# An antibody Fv against an Fe(2+)-trafficking protein

The target, an Fe(2+)-trafficking protein from Gemmatimonadota: MSTPFTCQRCGKSGGGRVERPPFPHELGRRIIEEICSICWEDWKRRQMLLINHFGLRMHDPAARDFLYKEVRRYLFAEGGSPTSIDPSQEGSVSWPQS

The starting Fv: VH: QVQLQESGAELVRPGASVKLSCKASGYSITRYSMNWVKQRPGQGLEWIGNINHGNGNLNYNQKFKDKATLTVDKSSNTAYIQLSSPTSEDSAVYYCTRLYLEQDYWGQGTTLTVSA VL: DIQLTQSPALMSASPGEKVTMTCSASSSVNLIYWYQQKPRSSPKPWIYLADDLYSGVPARFSGSGSGTSYSLTISSMEAEDAATYYCQQLLDYPRTFGGGTKLELK

Structure prediction before any mutation:
Amino acid sequence: MSTPFTCQRCGKSGGGRVERPPFPHELGRRIIEEICSICWEDWKRRQMLLINHFGLRMHDPAARDFLYKEVRRYLFAEGGSPTSIDPSQEGSVSWPQS
Amino acid sequence: QVQLQESGAELVRPGASVKLSCKASGYSITRYSMNWVKQRPGQGLEWIGNINHGNGNLNYNQKFKDKATLTVDKSSNTAYIQLSSPTSEDSAVYYCTRLYLEQDYWGQGTTLTVSA
Amino acid sequence: DIQLTQSPALMSASPGEKVTMTCSASSSVNLIYWYQQKPRSSPKPWIYLADDLYSGVPARFSGSGSGTSYSLTISSMEAEDAATYYCQQLLDYPRTFGGGTKLELK
Repeated sequence: MSTPFTCQRCGKSGGGRVERPPFPHELGRRIIEEICSICWEDWKRRQMLLINHFGLRMHDPAARDFLYKEVRRYLFAEGGSPTSIDPSQEGSVSWPQS
Repeated sequence: QVQLQESGAELVRPGASVKLSCKASGYSITRYSMNWVKQRPGQGLEWIGNINHGNGNLNYNQKFKDKATLTVDKSSNTAYIQLSSPTSEDSAVYYCTRLYLEQDYWGQGTTLTVSA
Repeated sequence: DIQLTQSPALMSASPGEKVTMTCSASSSVNLIYWYQQKPRSSPKPWIYLADDLYSGVPARFSGSGSGTSYSLTISSMEAEDAATYYCQQLLDYPRTFGGGTKLELK
């Protein structure tokens, strides 16, 4: 039958859920299935840091790919360590491109 | 403790370039982007652009690219918006704002009137 | 540009009524802010990241939504809530605002 919800990132059971996919990428579906609302809130804060720190433009496919990689790193611990940034300022370093 | 103090109201003739200021206190202006927002009387908010002097990022709304020039003077901790060739369409309140996570600060607004 | 459409443009509510207004995005966003503005005042930060209240905002306010659909709700209208409310997206440049919802006391 159904498995009790346990957040893939924090490991806590029975927490609040993300009720709708936050974006159309397949990771959006993973988020509603695997990530609690608290950890999703943590990602939203980090996403704003990344966008502001690197000046990301969402119409740029490379910027979107970078953010999706960061979702995997930050929420799902996949693909290496999350990018290091200084949250006490909006930074100005180049972000990795392929 | 963070405060954004904007310059006083301006009345200018059409075509007379004008420069509005936003002095930041309580932090170094080079650490965060400064955004500018326009609001014409009785109308909504329009994002003009932002500048981060610390990282060199400069973003303009395409609508304002040929109208507005954003600069920062690090030594006075002050951001500026310069409006070229003002027309009556540029009569508005101009806000400076720092939008960063839950730390969102707005200046009091500067009213610009471009006389006919 | 990501367009934000706020609905309704104008609404009225009596004291005690539940109020809900919406902000719809032309493409998926997840960084939505809300502002309250009263006449002759700068916009006041109200809700950040779609559903977190700024300090000092009454608990009767809430935000919700994801993807392209967001809302601001007042559980019980009070006279001081009459204002214009704006949403803004911070996901992409330009950092566009919605057109506003003017909420009047009935």

The site runs from a helix (K44 to F54) into the loop after it (G55 to H59), and includes a separate loop, I85 to S92. Antibody residues carry H: or L: for heavy or light chain and are numbered sequentially along each chain; unprefixed residues belong to the target. Every structure and binding effect here is computed, not measured. Each mutant is built on, and compared with, the best design so far, the incumbent.

## CDR-H1 and the edges of the site

The first mutant combines H:R31->S, L:L31->I and L:D92->E. The arginine hydrogen-bonds to S88 and E90 and lies against Q89, the leucine contacts K44 and M48, and the aspartate bonds to the M58 backbone. Computed binding goes down. The model cannot place this mutant reliably, so no one substitution can be blamed.

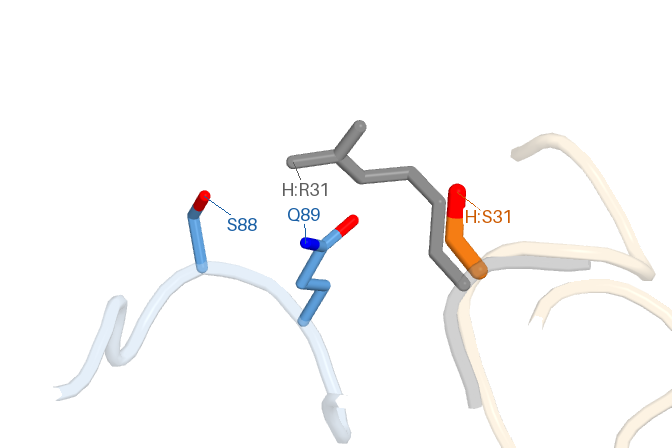
H:R31->S beside S88 and Q89, with the old side chain gray, the new one orange and target residues blue. Each close-up shows one of several predicted models, with close polar atoms joined by dashes; a bond that most other predictions lack is treated as absent in the text.

H:Y32->H changes a ring that rests on S88 and Q89 and bonds to the S88 backbone. This is predicted to boost binding, and becomes the incumbent. Histidine keeps that bond and leans toward E90, while H:N52 gains a bond to the E90 side chain and H:Y100 moves against H53. The benefit may lie in this broader resettling.

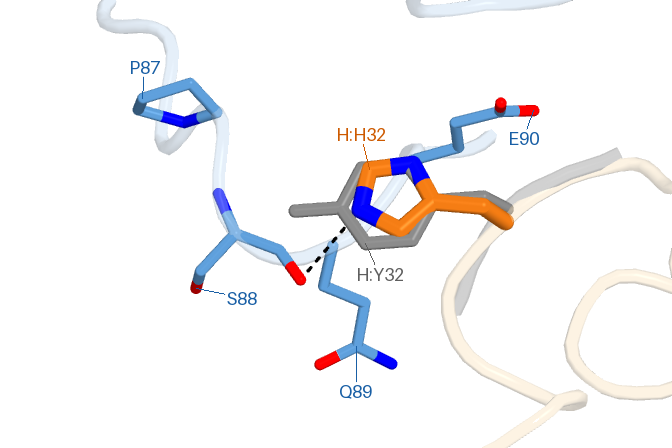
H:Y32->H with P87, S88, Q89 and E90.

Next door, H:S33->D replaces a serine that holds E90 through both backbone and side chain. The mutant scores far below the incumbent. The backbone bond survives, but a carboxylate now faces the glutamate, and H:N52 lets go of E90. Trading a hydrogen-bond donor for a like charge is the likely cause.

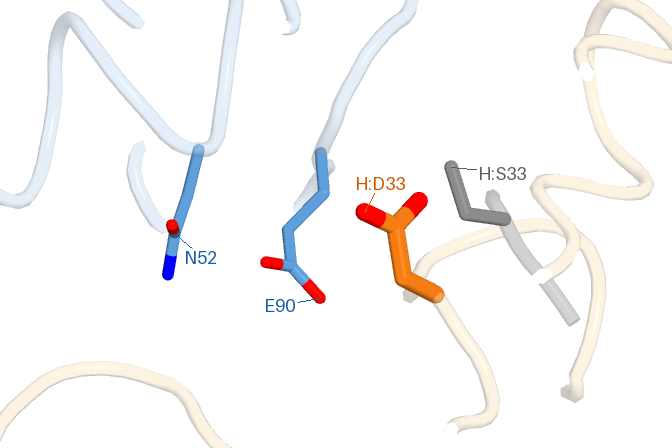
H:S33->D with target residues N52 and E90.

H:N59->Y, L:D52->S and L:Y93->K come together. The asparagine bonds to R57, the tyrosine lies against it, and the aspartate forms a salt bridge with R45. By the model, the mutant is much less likely to bind. No trustworthy complex emerges, though losing the bridge and putting lysine near R57 are both plausible costs.

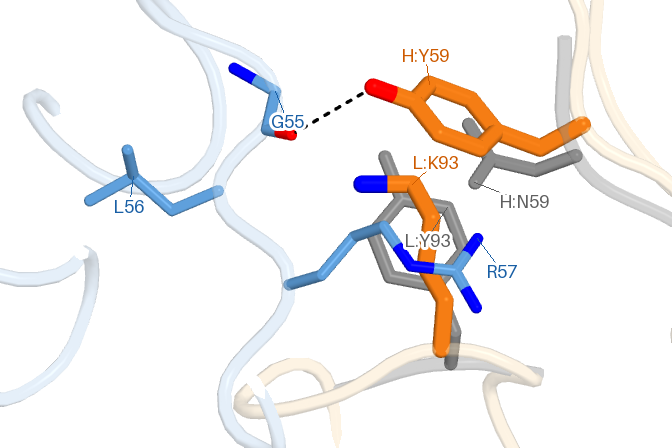
L:Y93->K and H:N59->Y near G55, L56 and R57.

H:R31->S now appears alone; in the incumbent, the arginine side chain bonds to Q89 and rests against it. The mutant underperforms in silico. Only the backbone bond to E90 remains, so serine is probably too short to reach Q89.

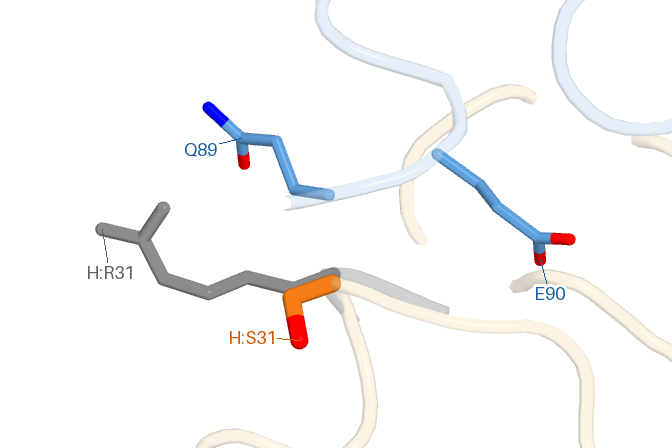
H:R31->S with Q89 and E90.

## The helix face and its flanking loops

H:Y100->V, L:L49->V and L:Y93->L shrink three side chains. H:Y100 bonds to H53 and contacts N52, P87 and E90; L:L49 covers R45 and M48; L:Y93 meets R57. Computed binding falls sharply. The model finds no convincing placement, so lost packing is only a reasonable guess.

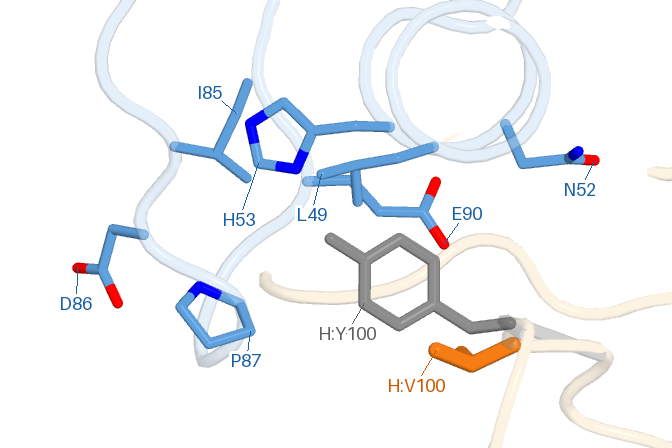
H:Y100->V among L49, N52, H53, P87 and E90.

H:N55->Y exchanges an asparagine bonded to the G91 backbone for a large ring. This is predicted to diminish binding. Tyrosine lies against G91 and S92 without the bond, and across the site L:R95 loses its bond to N52. The bulk may be nudging the Fv out of position.

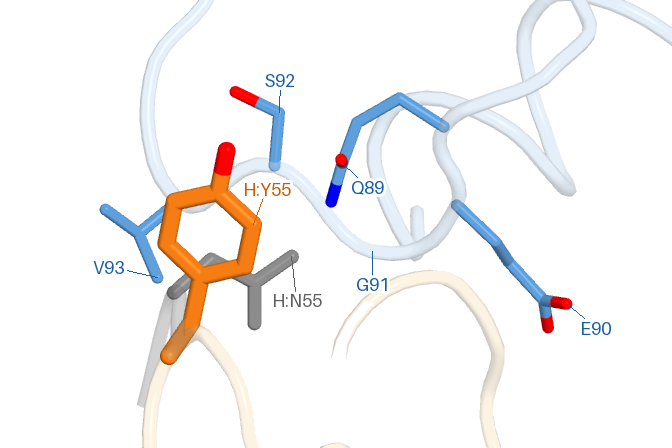
H:N55->Y along the loop from Q89 to V93.

H:Y100->F removes just the hydroxyl from the tyrosine that bonds to H53. The mutant underperforms badly in silico. The ring still meets N52 and E90 and picks up L49, but leaves H53 and P87. The hydroxyl seems to fix it between helix and loop.

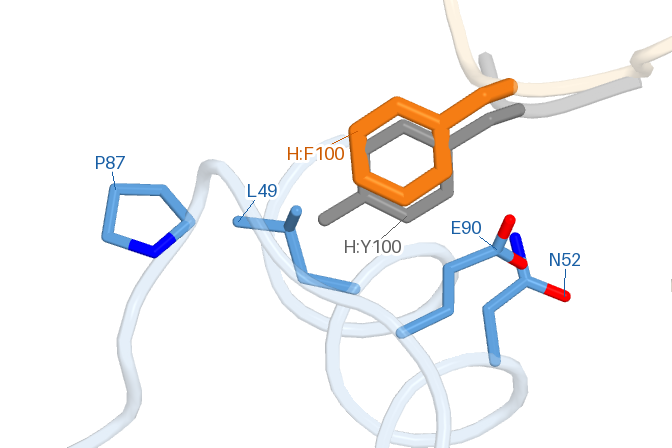
H:Y100->F with L49, N52, P87 and E90.

The next mutant carries H:N59->G, L:D51->E and L:L91->D. The originals, respectively, bond to R57, pair with R45, and graze Q47, M48, I51 and M58. It scores far below the incumbent. Glycine gives up the bond, glutamate sits near the like-charged E41 instead of bridging to R45, and aspartate brings charge to a largely nonpolar patch. Any of these could contribute.

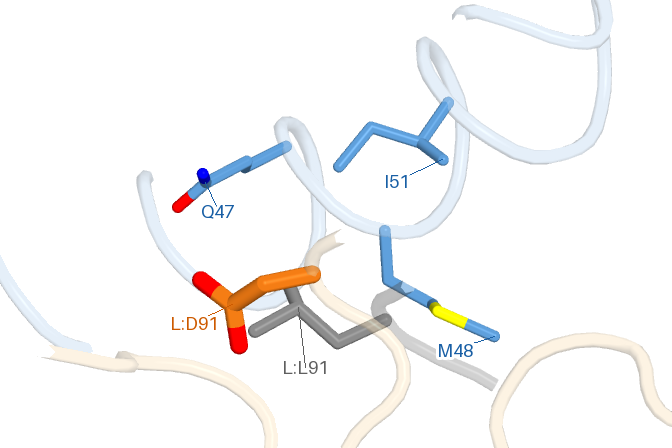
L:L91->D near Q47, M48 and I51.

## The light chain along the helix

L:L49->F enlarges the leucine lying on R45 and M48. Computed binding goes down. Phenylalanine keeps both contacts and its backbone bonds to K44, but the heavy chain loses bonds to E90 and G91, as well as its packing on H53. A local fit apparently comes at the expense of the far side.

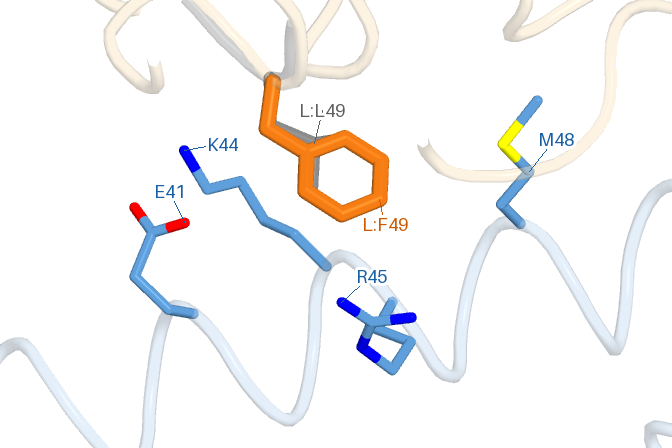
L:L49->F with E41, K44, R45 and M48.

L:D51->S neutralizes an aspartate paired with R45. The model rates this mutant less likely to bind. Serine merely brushes E41, and the missing salt bridge is the simplest explanation.

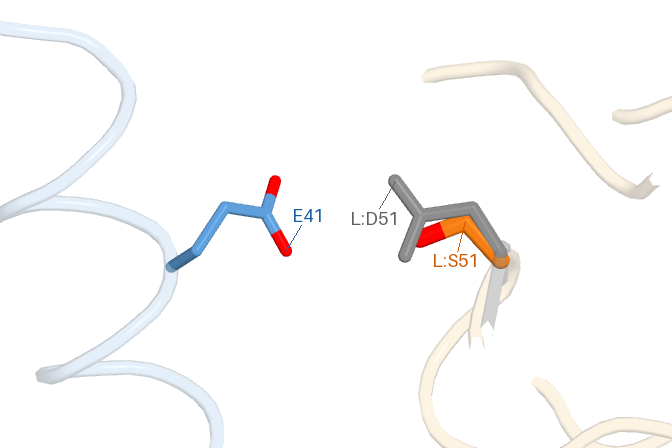
L:D51->S beside E41.

L:Y33->L replaces a tyrosine that only just reaches M48. The mutant scores below the incumbent. Leucine makes no consistent target contact, and the bonds from H:N52 to E90 and L:R95 to N52 disappear. Direct contact explains little here; the ring may support neighboring antibody loops.

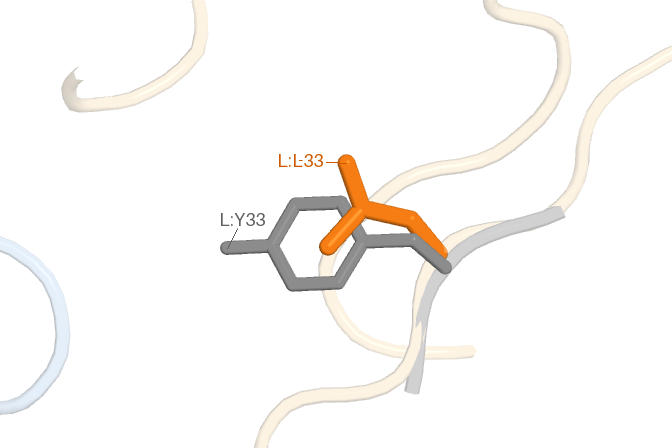
L:Y33->L, with no target residue near enough to draw.

L:L91->F enlarges the leucine that sits loosely by Q47, M48, I51 and M58. This mutant outperforms the incumbent in silico and replaces it. The ring settles on I51 and M58, probably filling nonpolar space that leucine leaves open, and L:N30 gains a bond to the K44 backbone.

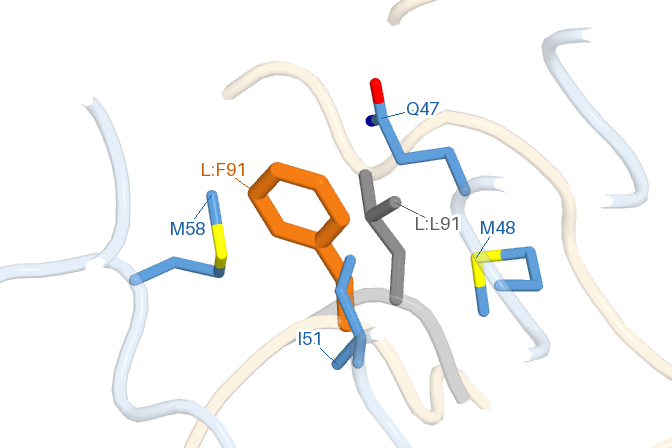
L:L91->F with Q47, M48, I51 and M58.

## The heavy-chain loops and CDR-L3

H:S33->T, H:L58->F and H:L101->F arrive together. The serine bonds to E90, H:L58 skims R57, and H:L101 contacts L49. Computed binding goes up, and all three are carried forward. Threonine keeps the E90 bonds and H:F58 remains marginal, while H:F101 spreads over R45, M48 and L49 and bonds to N52 through its backbone. That wider coverage is an attractive explanation, but no mutant isolates it.

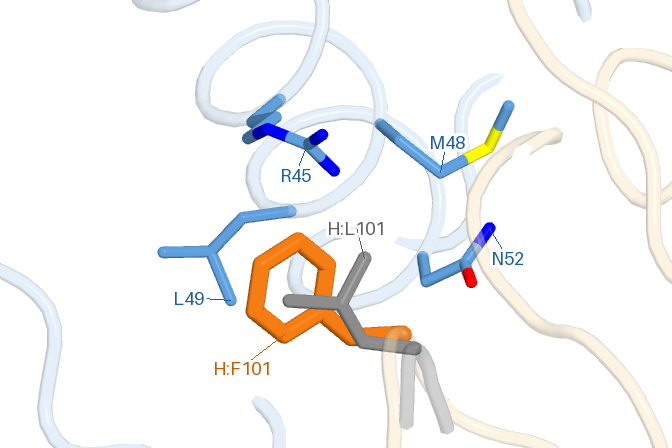
H:L101->F with R45, M48, L49 and N52.

H:Y100->M puts a flexible chain in place of the ring, which now touches L49 as well as N52, H53, P87 and E90. This is predicted to diminish binding. Methionine still reaches N52, H53 and E90 but loses L49, P87 and the bond to H53. As with phenylalanine, nonpolar contact alone seems insufficient.

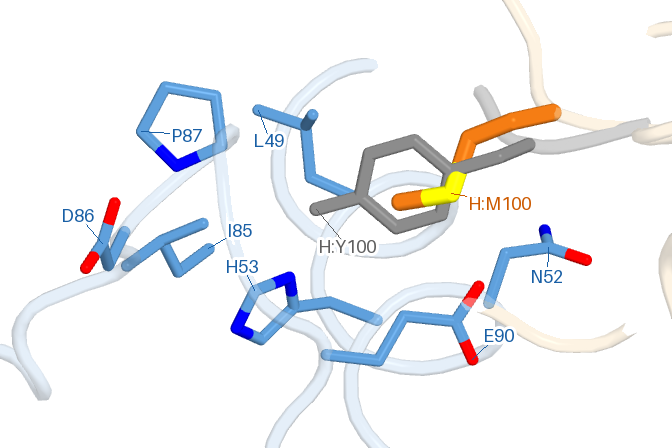
H:Y100->M among L49, N52, H53, P87 and E90.

H:N55->T alters the asparagine that bonds to G91 and now also touches S92. Computed binding is essentially unchanged, and the incumbent stays. Threonine rests on both residues without the bond, which suggests that tyrosine's problem here is size more than the lost hydrogen bond.

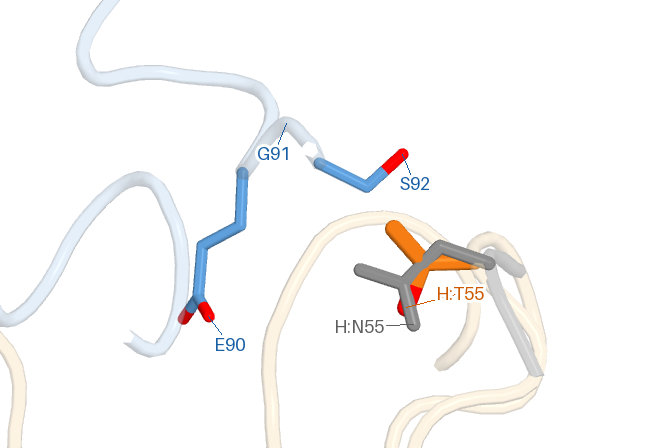
H:N55->T with E90, G91 and S92.

H:H32->Y reverts the histidine, which now bonds to both S88 and E90. The mutant scores level with the incumbent and is not adopted. Tyrosine bonds to the backbone of P87 and S88 and lies along S88 to E90. Histidine's earlier advantage therefore seems to depend on the surrounding residues.

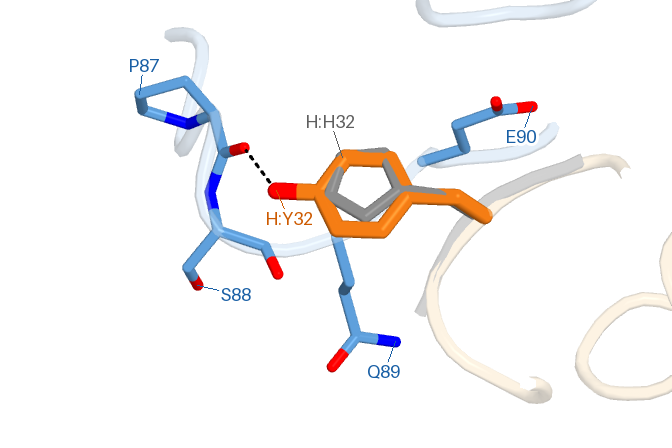
H:H32->Y with P87, S88, Q89 and E90.

L:D92->R reverses the charge of an aspartate bonded to the backbone of M58 and H59 and to the H59 side chain. By the model, this mutant is far less likely to bind. Arginine still touches M58 but loses all those bonds, presumably because it cannot accept hydrogen bonds as a carboxylate does.

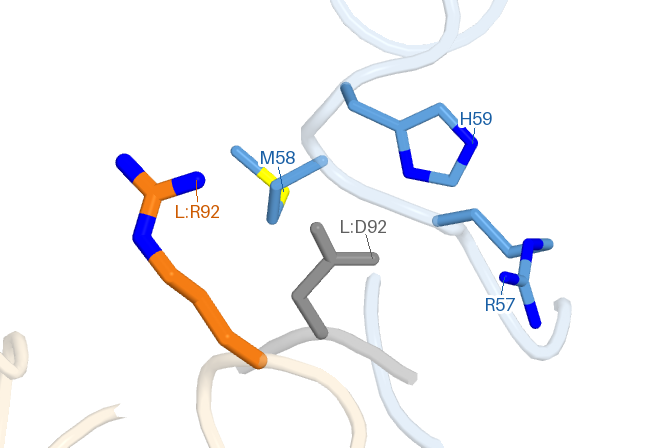
L:D92->R with R57, M58 and H59.

## What the target asks of a binder

The best design overall carries H:Y32->H, H:S33->T, H:L58->F, H:L101->F and L:L91->F. It scores far above the starting Fv in silico, with a confidently modelled interface.

Its sequence: VH: QVQLQESGAELVRPGASVKLSCKASGYSITRHTMNWVKQRPGQGLEWIGNINHGNGNFNYNQKFKDKATLTVDKSSNTAYIQLSSPTSEDSAVYYCTRLYFEQDYWGQGTTLTVSA VL: DIQLTQSPALMSASPGEKVTMTCSASSSVNLIYWYQQKPRSSPKPWIYLADDLYSGVPARFSGSGSGTSYSLTISSMEAEDAATYYCQQLFDYPRTFGGGTKLELK

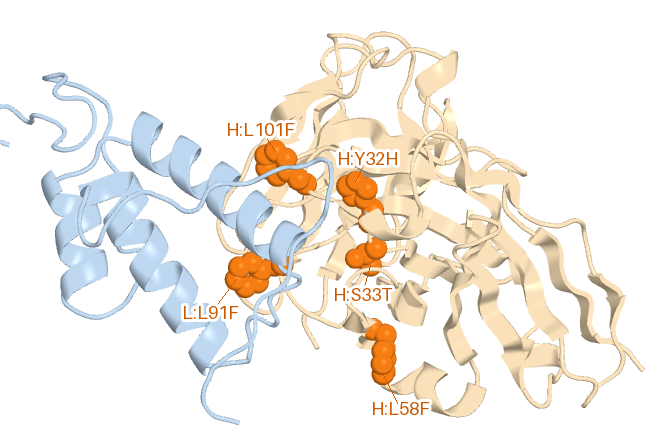
The whole complex, with the target pale blue, the Fv pale orange and side chains that differ from the start as orange spheres.

On the helix, the predictions favor aromatic packing: L:F91 against I51 and M58, H:Y100 with its hydroxyl toward H53, and, less certainly, H:F101 over R45, M48 and L49. They favor aspartates at L:51 and probably L:52 to meet R45, and at L:92 to engage M58 and H59.

For the loop around E90, they favor a long polar arginine at H:31, histidine or tyrosine at H:32, a small hydroxyl side chain at H:33 and a compact residue at H:55. They argue against an acid facing E90, a positive charge at L:92, large rings at H:55 or L:49, and giving up the tyrosine at either H:100 or L:33.